# Side-Chain Swaps in a Minibinder Against a Tsi6 Family Protein

The target, a Tsi6 family immunity protein from an unclassified Microbulbifer: MNYSDVEDCADRALEAVVGLESKHGKSPVLESIKNQMIFVRDNARVGKNPVDELPDGKSFTFGILSSREFASPEELLVKEKLNRVARLLF

The 82-residue starting binder: SEKEKIIKDLFDLLVEYGERGKKEIEEAKKISPEAERVIKEKVVEDFTIAGIQMLQIISKENKKAGEKFLKLLLKLLKELKN

Here is the predicted structure of the unmutated complex.
């Protein structure tokens, strides 16, 4: 795993999700995806594999959520950034 | 139980995502072979990522349900690619 690439991709995805939030308002979906990107970024920043650092019983859901909830052209661009993060994690 | 409901809901959601993906590919096919190819790549990636995350949730709760889900995931992926 390239931790620098994971950190950078997660940070860029986080910025994009914050952008959606500022334009369309807060939602439980956007809050969840933000928290997942913060978790990925912060663990990668310190050289820890975010998949391994998940608490017991917790799983990443940002791909499930974005696939259901992101449909507009702007949202699809953000989904692509989230998919880049997923490619680096899996 | 609540765990059984979550697992059932994820099975249903995977089928729904697969059906939506097939429809999107069919609509792109009406436009051009290039549109079909580009949309198919995007649909397959989106479906795979979501499916793997669902698989992880299910497998942590019930290994046998996870095995069944993986078989469905692979079957639907094959259908999307063809």
């Amino acid at each position: 795993m390239n931790y620098s690439d994971v950190e950078d991709c997660a940070d860029r995805a986080l910025e994009a999700v914050v952008g959606l939030e500022s334009k369309h308002g807060k939602s439980p979906v956007l809050e969840s995806i933000k928290n997942q990107m913060i978790f990925v970024r912060d663990n990668a920043r310190v050289g820890k594999n975010p998949v391994d650092e998940l608490p017991d019983g917790k799983s990443f859901t940002f791909g499930i959520l974005s696939s259901r909830e992101f449909a507009s052209p702007e949202e699809l661009l953000v989904k692509e950034k989230l998919n880049r993060v997923a490619r680096l994690l899996f | 139980s609540e765990k059984e409901k979550i697992i059932k809901d994820l099975f249903d959601l995977l089928v729904e995502y697969g059906e939506r993906g097939k429809k999107e590919i069919e609509e792109a096919k009406k436009i051009s072979p290039e549109a079909e190819r580009v949309i198919k790549e995007k649909v397959v990636e989106d479906f795979t990522i979501a499916g793997i995350q669902m698989l992880q949730i299910i497998s942590k709760e019930n290994k046998k349900a996870g095995e069944k889900f993986l078989k469905l995931l692979l079957k639907l992926l094959k259908e999307l690619k063809n």

The site comprised a target loop (Gly57 to Thr61), the helical stretch after it (Phe62 to Arg68), and a face running from Lys79 to Phe90. The binder's second helix supplied most contacts, while its first reached the target through Tyr17 and Arg20. Every structure and outcome here was computed, with nothing measured in a laboratory.

## 1. Met54→Ile and Lys60→Arg

Grafting Met54→Ile and Lys60→Arg onto the starting binder, the first lead, greatly loosened its predicted grip. Met54 had rested against target Ile64, and Lys60 had hydrogen-bonded to target Ser59 and the Lys58 backbone. The candidate could not be placed reliably on the target, and neither swap could be blamed individually.

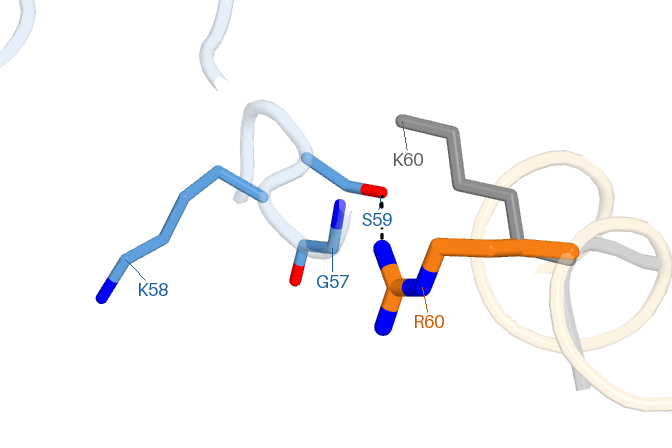
Lys60→Arg near target Gly57, Lys58 and Ser59, with the old side chain gray, the new one orange and target residues blue. Here and below, any dashes link polar atoms that lie close in one sampled model; the text follows the consensus of the predictions, so the two can differ.

## 2. Glu45→Gln

The Glu45→Gln candidate was predicted to perform far worse than the current lead. Glu45 had lain against target Arg87 and formed a salt bridge with it. The similarly sized but neutral glutamine managed only a hydrogen bond, suggesting that the charge mattered.

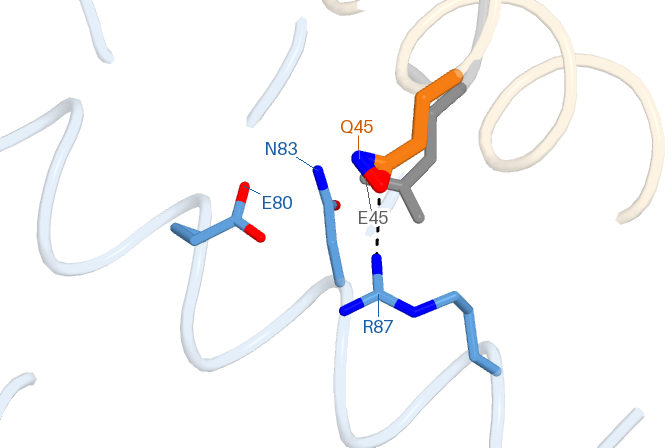
Glu45→Gln beside target Glu80, Asn83 and Arg87.

## 3. Asp46→Glu

The swap Asp46→Glu brought a decline in predicted binding. Glutamate preserved the packing and salt bridge with target Lys79, but exchanged a hydrogen bond to target Asn83 for contacts with Ser67. The shorter acid apparently fitted better between Lys79 and Asn83.

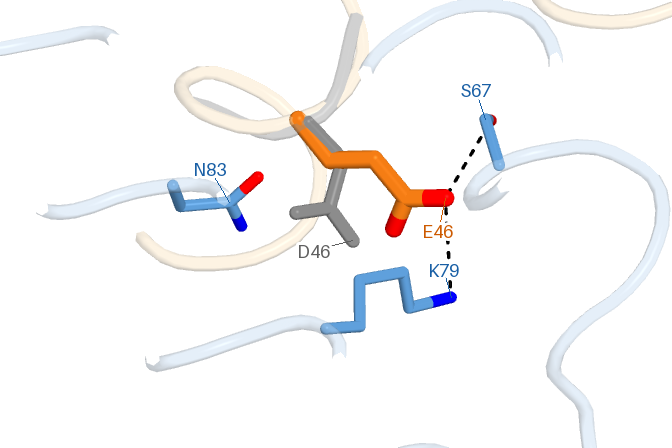
Asp46→Glu among target Ser67, Lys79 and Asn83.

## 4. Gln53→Tyr

Compared with the current lead, Gln53→Tyr was computed to be strongly negative for binding. Gln53 had nestled against target Phe60, Thr61 and Ile64, hydrogen-bonding to the backbone of Phe62, Gly63 and Ile64. No dependable binding position emerged with tyrosine, whose ring was probably too bulky to reproduce those bonds.

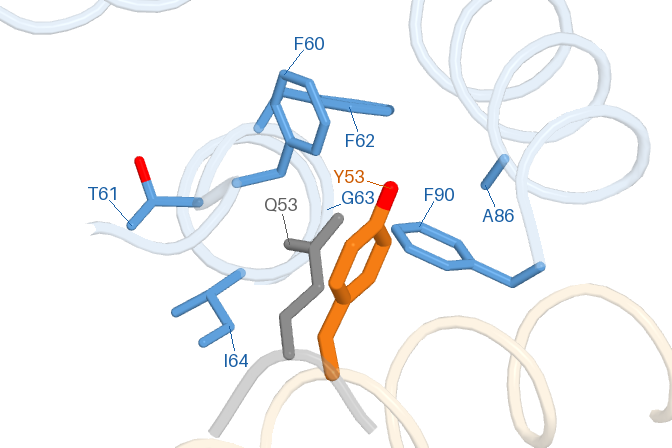
Gln53→Tyr with target Phe60 through Ile64, Ala86 and Phe90.

## 5. Gln56→Trp and Ile57→Gln

With Gln56→Trp and Ile57→Gln included, the binder was expected to fall far behind the current lead. Both original residues had grazed target Ser59, and Ile57 had also brushed target Thr61 and Ile64. The candidate's placement was uncertain, and such light contacts explained little. Added bulk or lost hydrophobicity could have been responsible.

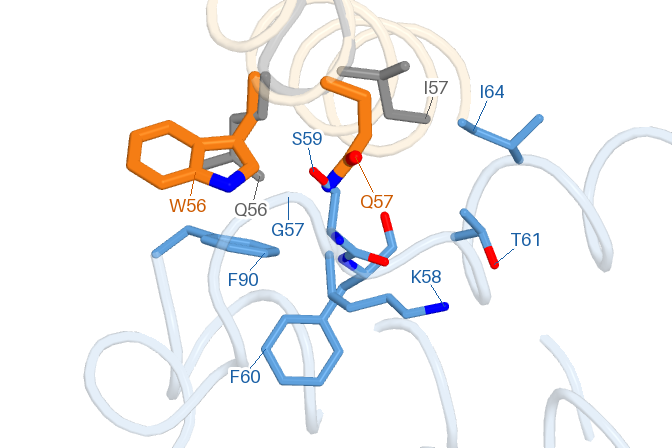
Gln56→Trp and Ile57→Gln, laid onto the earlier design's pose, near target Gly57 through Thr61, Ile64 and Phe90.

## 6. Tyr17→Asp

Introducing Tyr17→Asp loosened the modelled grip. Tyrosine had packed against target Ser67 and Arg68 and hydrogen-bonded to the Ile64 and Arg68 backbone. Aspartate formed a salt bridge with Arg68 instead, which binder Leu13 now also touched. However, binder Arg20 ended up near that same positive charge, and the new ion pair seemed a poor substitute for a broad nonpolar surface.

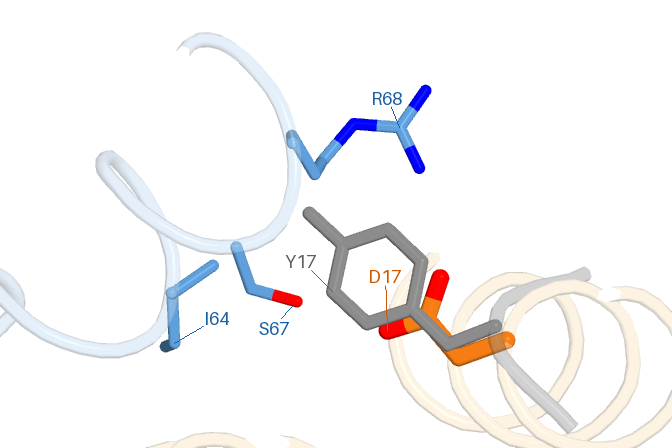
Tyr17→Asp beside target Ile64, Ser67 and Arg68.

## 7. Gln56→Arg

Against the target, the Gln56→Arg candidate was predicted to do worse than the current lead. Glutamine had only skimmed target Ser59, whereas arginine leaned on target Phe90. The contacts did not account for the decline.

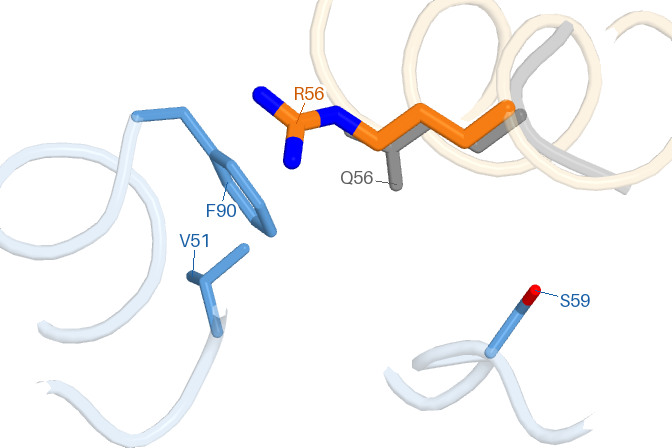
Gln56→Arg with target Val51, Ser59 and Phe90.

## 8. Arg20→Tyr

The swap Arg20→Tyr produced a steep decline in computed binding. Arginine had hydrogen-bonded to both the side chain and backbone of target Ser67, while tyrosine found no lasting partner. The salt bridge from binder Lys42 to target Glu80 also vanished, hinting that Arg20 helped position the wider interface.

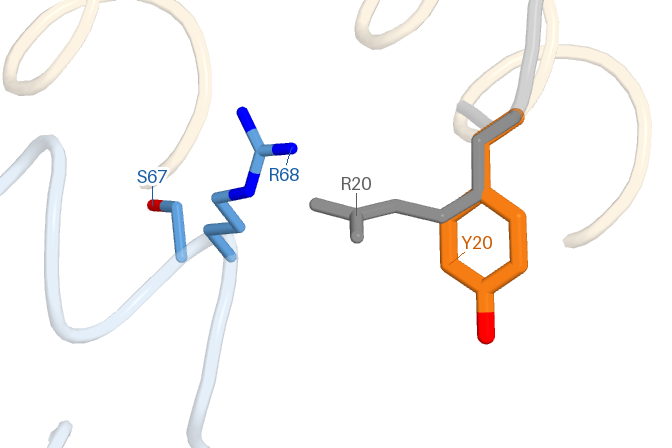
Arg20→Tyr near target Ser67 and Arg68.

## 9. Gln53→Glu

The computed effect of Gln53→Glu was positive for binding, and this candidate became the current lead. Glutamate retained glutamine's packing and its hydrogen bonds to the backbone of target Phe62, Gly63 and Ile64, while adding packing against Gly63 and Phe90. Those three residues begin a helical stretch, where exposed backbone NH groups typically welcome a negative charge. The carboxylate plausibly capped that helix better than the amide had.

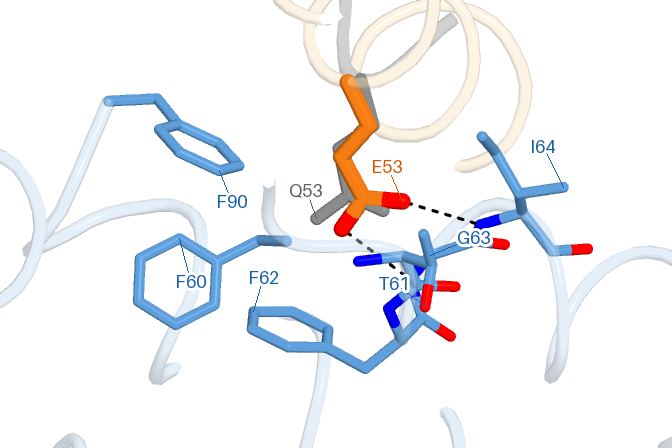
Gln53→Glu against target Phe60 through Ile64 and Phe90.

## 10. Leu13→Val and Asp46→Ala

Carrying Leu13→Val and Asp46→Ala, the binder was expected to underperform the current lead. Valine gave up leucine's faint contact with target Ile64 and Arg68. Alanine remained just within reach of target Ser67, Lys79 and Asn83, but lost aspartate's salt bridge and hydrogen bond. That loss seemed the likelier cause, although neither swap was tested alone.

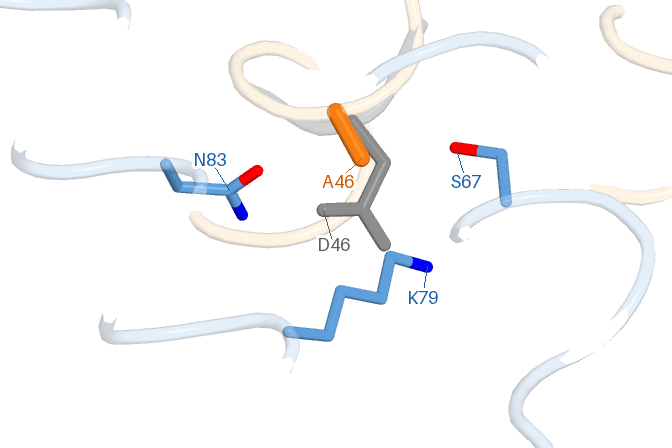
Asp46→Ala near target Ser67, Lys79 and Asn83.

## 11. Met54→Val and Lys60→Gln

Grafting Met54→Val and Lys60→Gln onto the current lead sharply weakened its predicted hold. Met54 had contacted target Ile64, and Lys60 had bonded to the target's Lys58 backbone. As in candidate 1, no trustworthy arrangement of the complex emerged. Both candidates put a β-branched residue into the helix at position 54, but both also replaced Lys60, leaving the cause unresolved.

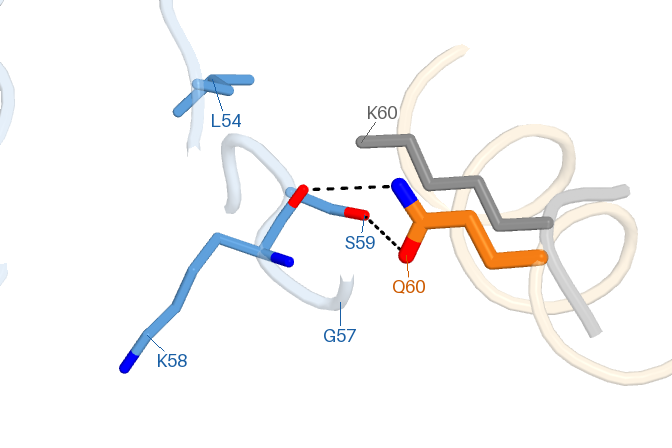
Lys60→Gln near target Leu54, Gly57, Lys58 and Ser59.

## 12. Ala50→Leu

In the model, the Ala50→Leu candidate fared far worse than the current lead. Leucine kept alanine's contact with target Ile64 and reached Ser67, but its neighbors rearranged. Binder Tyr17 traded its Ile64 hydrogen bond for one to Ser67 and stopped packing on Arg68. Binder Arg20 lost its bond to the Ser67 backbone, and binder Asp46 approached the like-charged target Glu80. The larger side chain probably acted as a wedge.

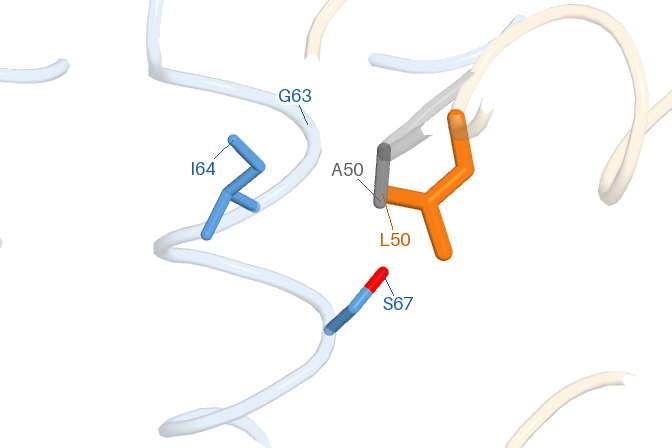
Ala50→Leu beside target Gly63, Ile64 and Ser67.

## 13. Gly18→Tyr and Glu61→Leu

The paired swaps Gly18→Tyr and Glu61→Leu improved predicted binding, and both passed into the current lead. Neither position touched the target consistently before or after, so contacts offered no explanation. Replacing a flexible glycine or improving internal packing might have steadied the binder's helices, but neither swap could be credited separately.

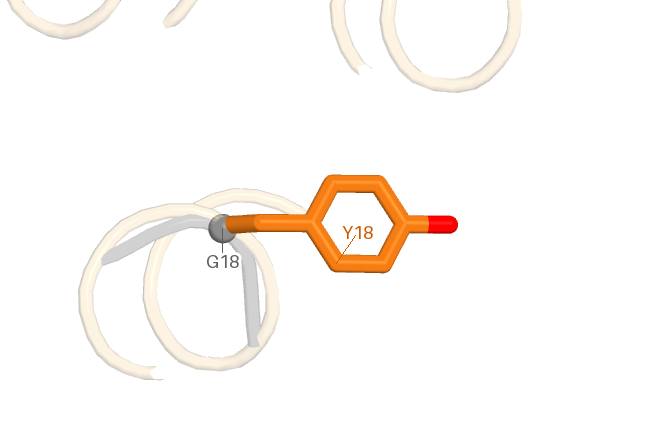
Gly18→Tyr, with no target residue close enough to be drawn.

## 14. Ile52→Val

Relative to the current lead, Ile52→Val was computed to be unfavorable for binding. Isoleucine had rested on target Phe90. Valine, one carbon smaller, made no persistent target contact, presumably because it fell short of the ring.

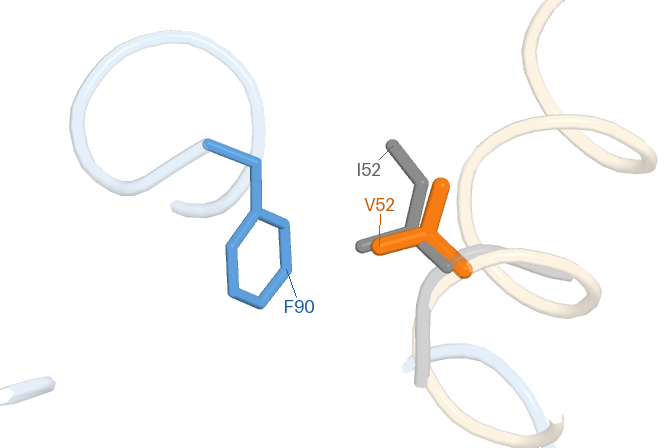
Ile52→Val near target Phe90.

## 15. Glu53→Asp

With Glu53→Asp in place, the binder was expected to trail the current lead by a wide margin. Glutamate had bonded to the target backbone from Phe62 to Ile64 and packed among nearby residues, including Phe60 and Phe90. Aspartate kept the charge but yielded no reliable placement. Since glutamine had been tolerated, reach appeared more important than charge alone.

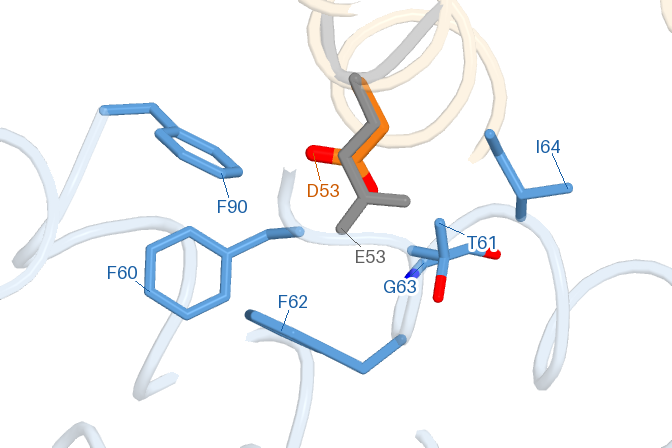
Glu53→Asp, laid onto the earlier design's pose, with target Phe60 through Ile64 and Phe90.

## 16. Tyr17→Leu

Adding Tyr17→Leu left the predicted grip about the same, and the current lead stood. Leucine still packed against target Ser67, but lacked tyrosine's Arg68 contact and Ile64 backbone bond. Binder Arg20 also lost its bond to the Ser67 side chain. Binder Leu13 now packed against Arg68, perhaps compensating.

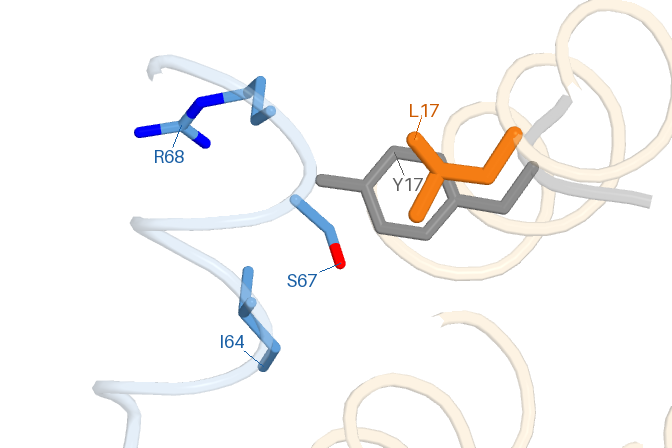
Tyr17→Leu beside target Ile64, Ser67 and Arg68.

## 17. Tyr17→Phe

The Tyr17→Phe candidate was predicted to outperform the current lead, and replaced it. Phenylalanine preserved the packing against target Ser67 and Arg68, although the hydrogen bond to the Ile64 backbone disappeared, as did that from binder Arg20 to the Ser67 side chain. Together with the aspartate and leucine results, this suggested that nonpolar coverage mattered most. Why removing the hydroxyl helped was not evident from the contacts.

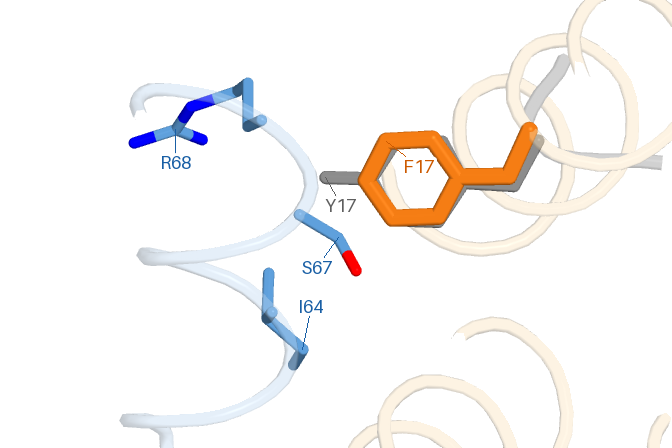
Tyr17→Phe beside target Ile64, Ser67 and Arg68.

## 18. Ile49→Gln

The swap Ile49→Gln caused a large decline in modelled binding. Isoleucine had packed against target Asn83 and Ala86, but glutamine retained only Ala86, and binder Glu53 lost contact with target Phe90. A branched, hydrophobic side chain probably seated this part of the helix better than a flexible, polar one.

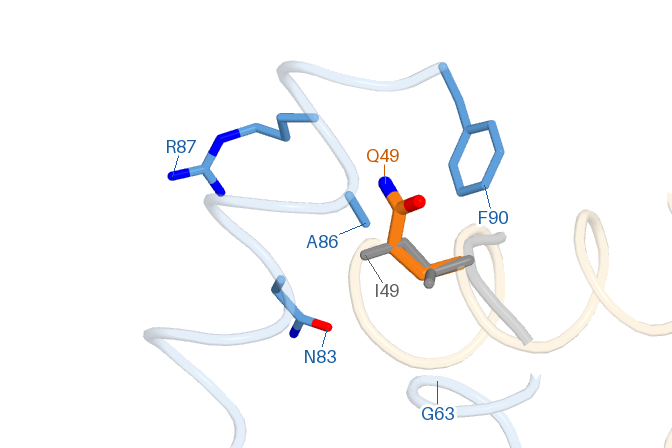
Ile49→Gln among target Gly63, Asn83, Ala86, Arg87 and Phe90.

## What the Target Wants

The best design was candidate 17, carrying Tyr17→Phe, Gly18→Tyr, Gln53→Glu and Glu61→Leu. It was predicted to bind far better than the starting binder, with a confidently modelled interface.

Its sequence: SEKEKIIKDLFDLLVEFYERGKKEIEEAKKISPEAERVIKEKVVEDFTIAGIEMLQIISKLNKKAGEKFLKLLLKLLKELKN

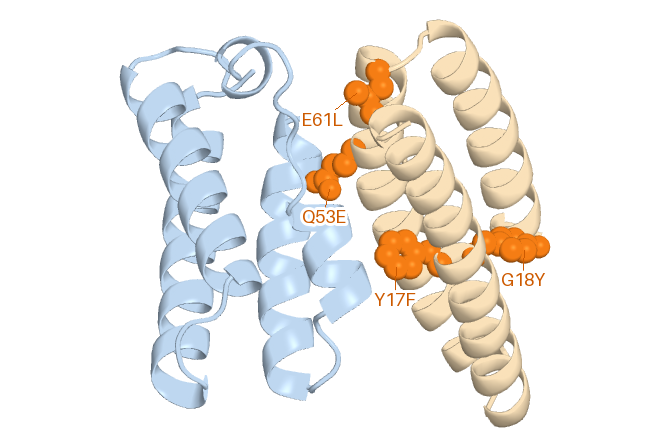
The final complex, with the target pale blue, the binder pale orange and side chains that differ from the start as orange spheres.

The predictions favored glutamate at binder position 53, long enough to meet the target backbone from Phe62 to Ile64. Around it they favored close nonpolar packing: Ile49 on target Asn83 and Ala86, a small Ala50 on Ile64, Ile52 on Phe90, and Phe17 across Ser67 and Arg68. The preferred polar partners were Glu45 for target Arg87, Asp46 for Lys79 and Asn83, and Arg20 for Ser67, with binder Lys42 also pairing with Glu80. Binder Met54, Ile57 and Lys60 contacted the target and seemed worth retaining, as did the Tyr18 and Leu61 pair away from the interface, though none was varied alone.

The predictions argued against added bulk at binder position 50, a ring or shorter acid at 53, a polar residue at 49 and a smaller one at 52. They also disfavored aspartate at 17, tyrosine at 20, arginine at 56, a neutral side chain at 45 and a longer acid at 46.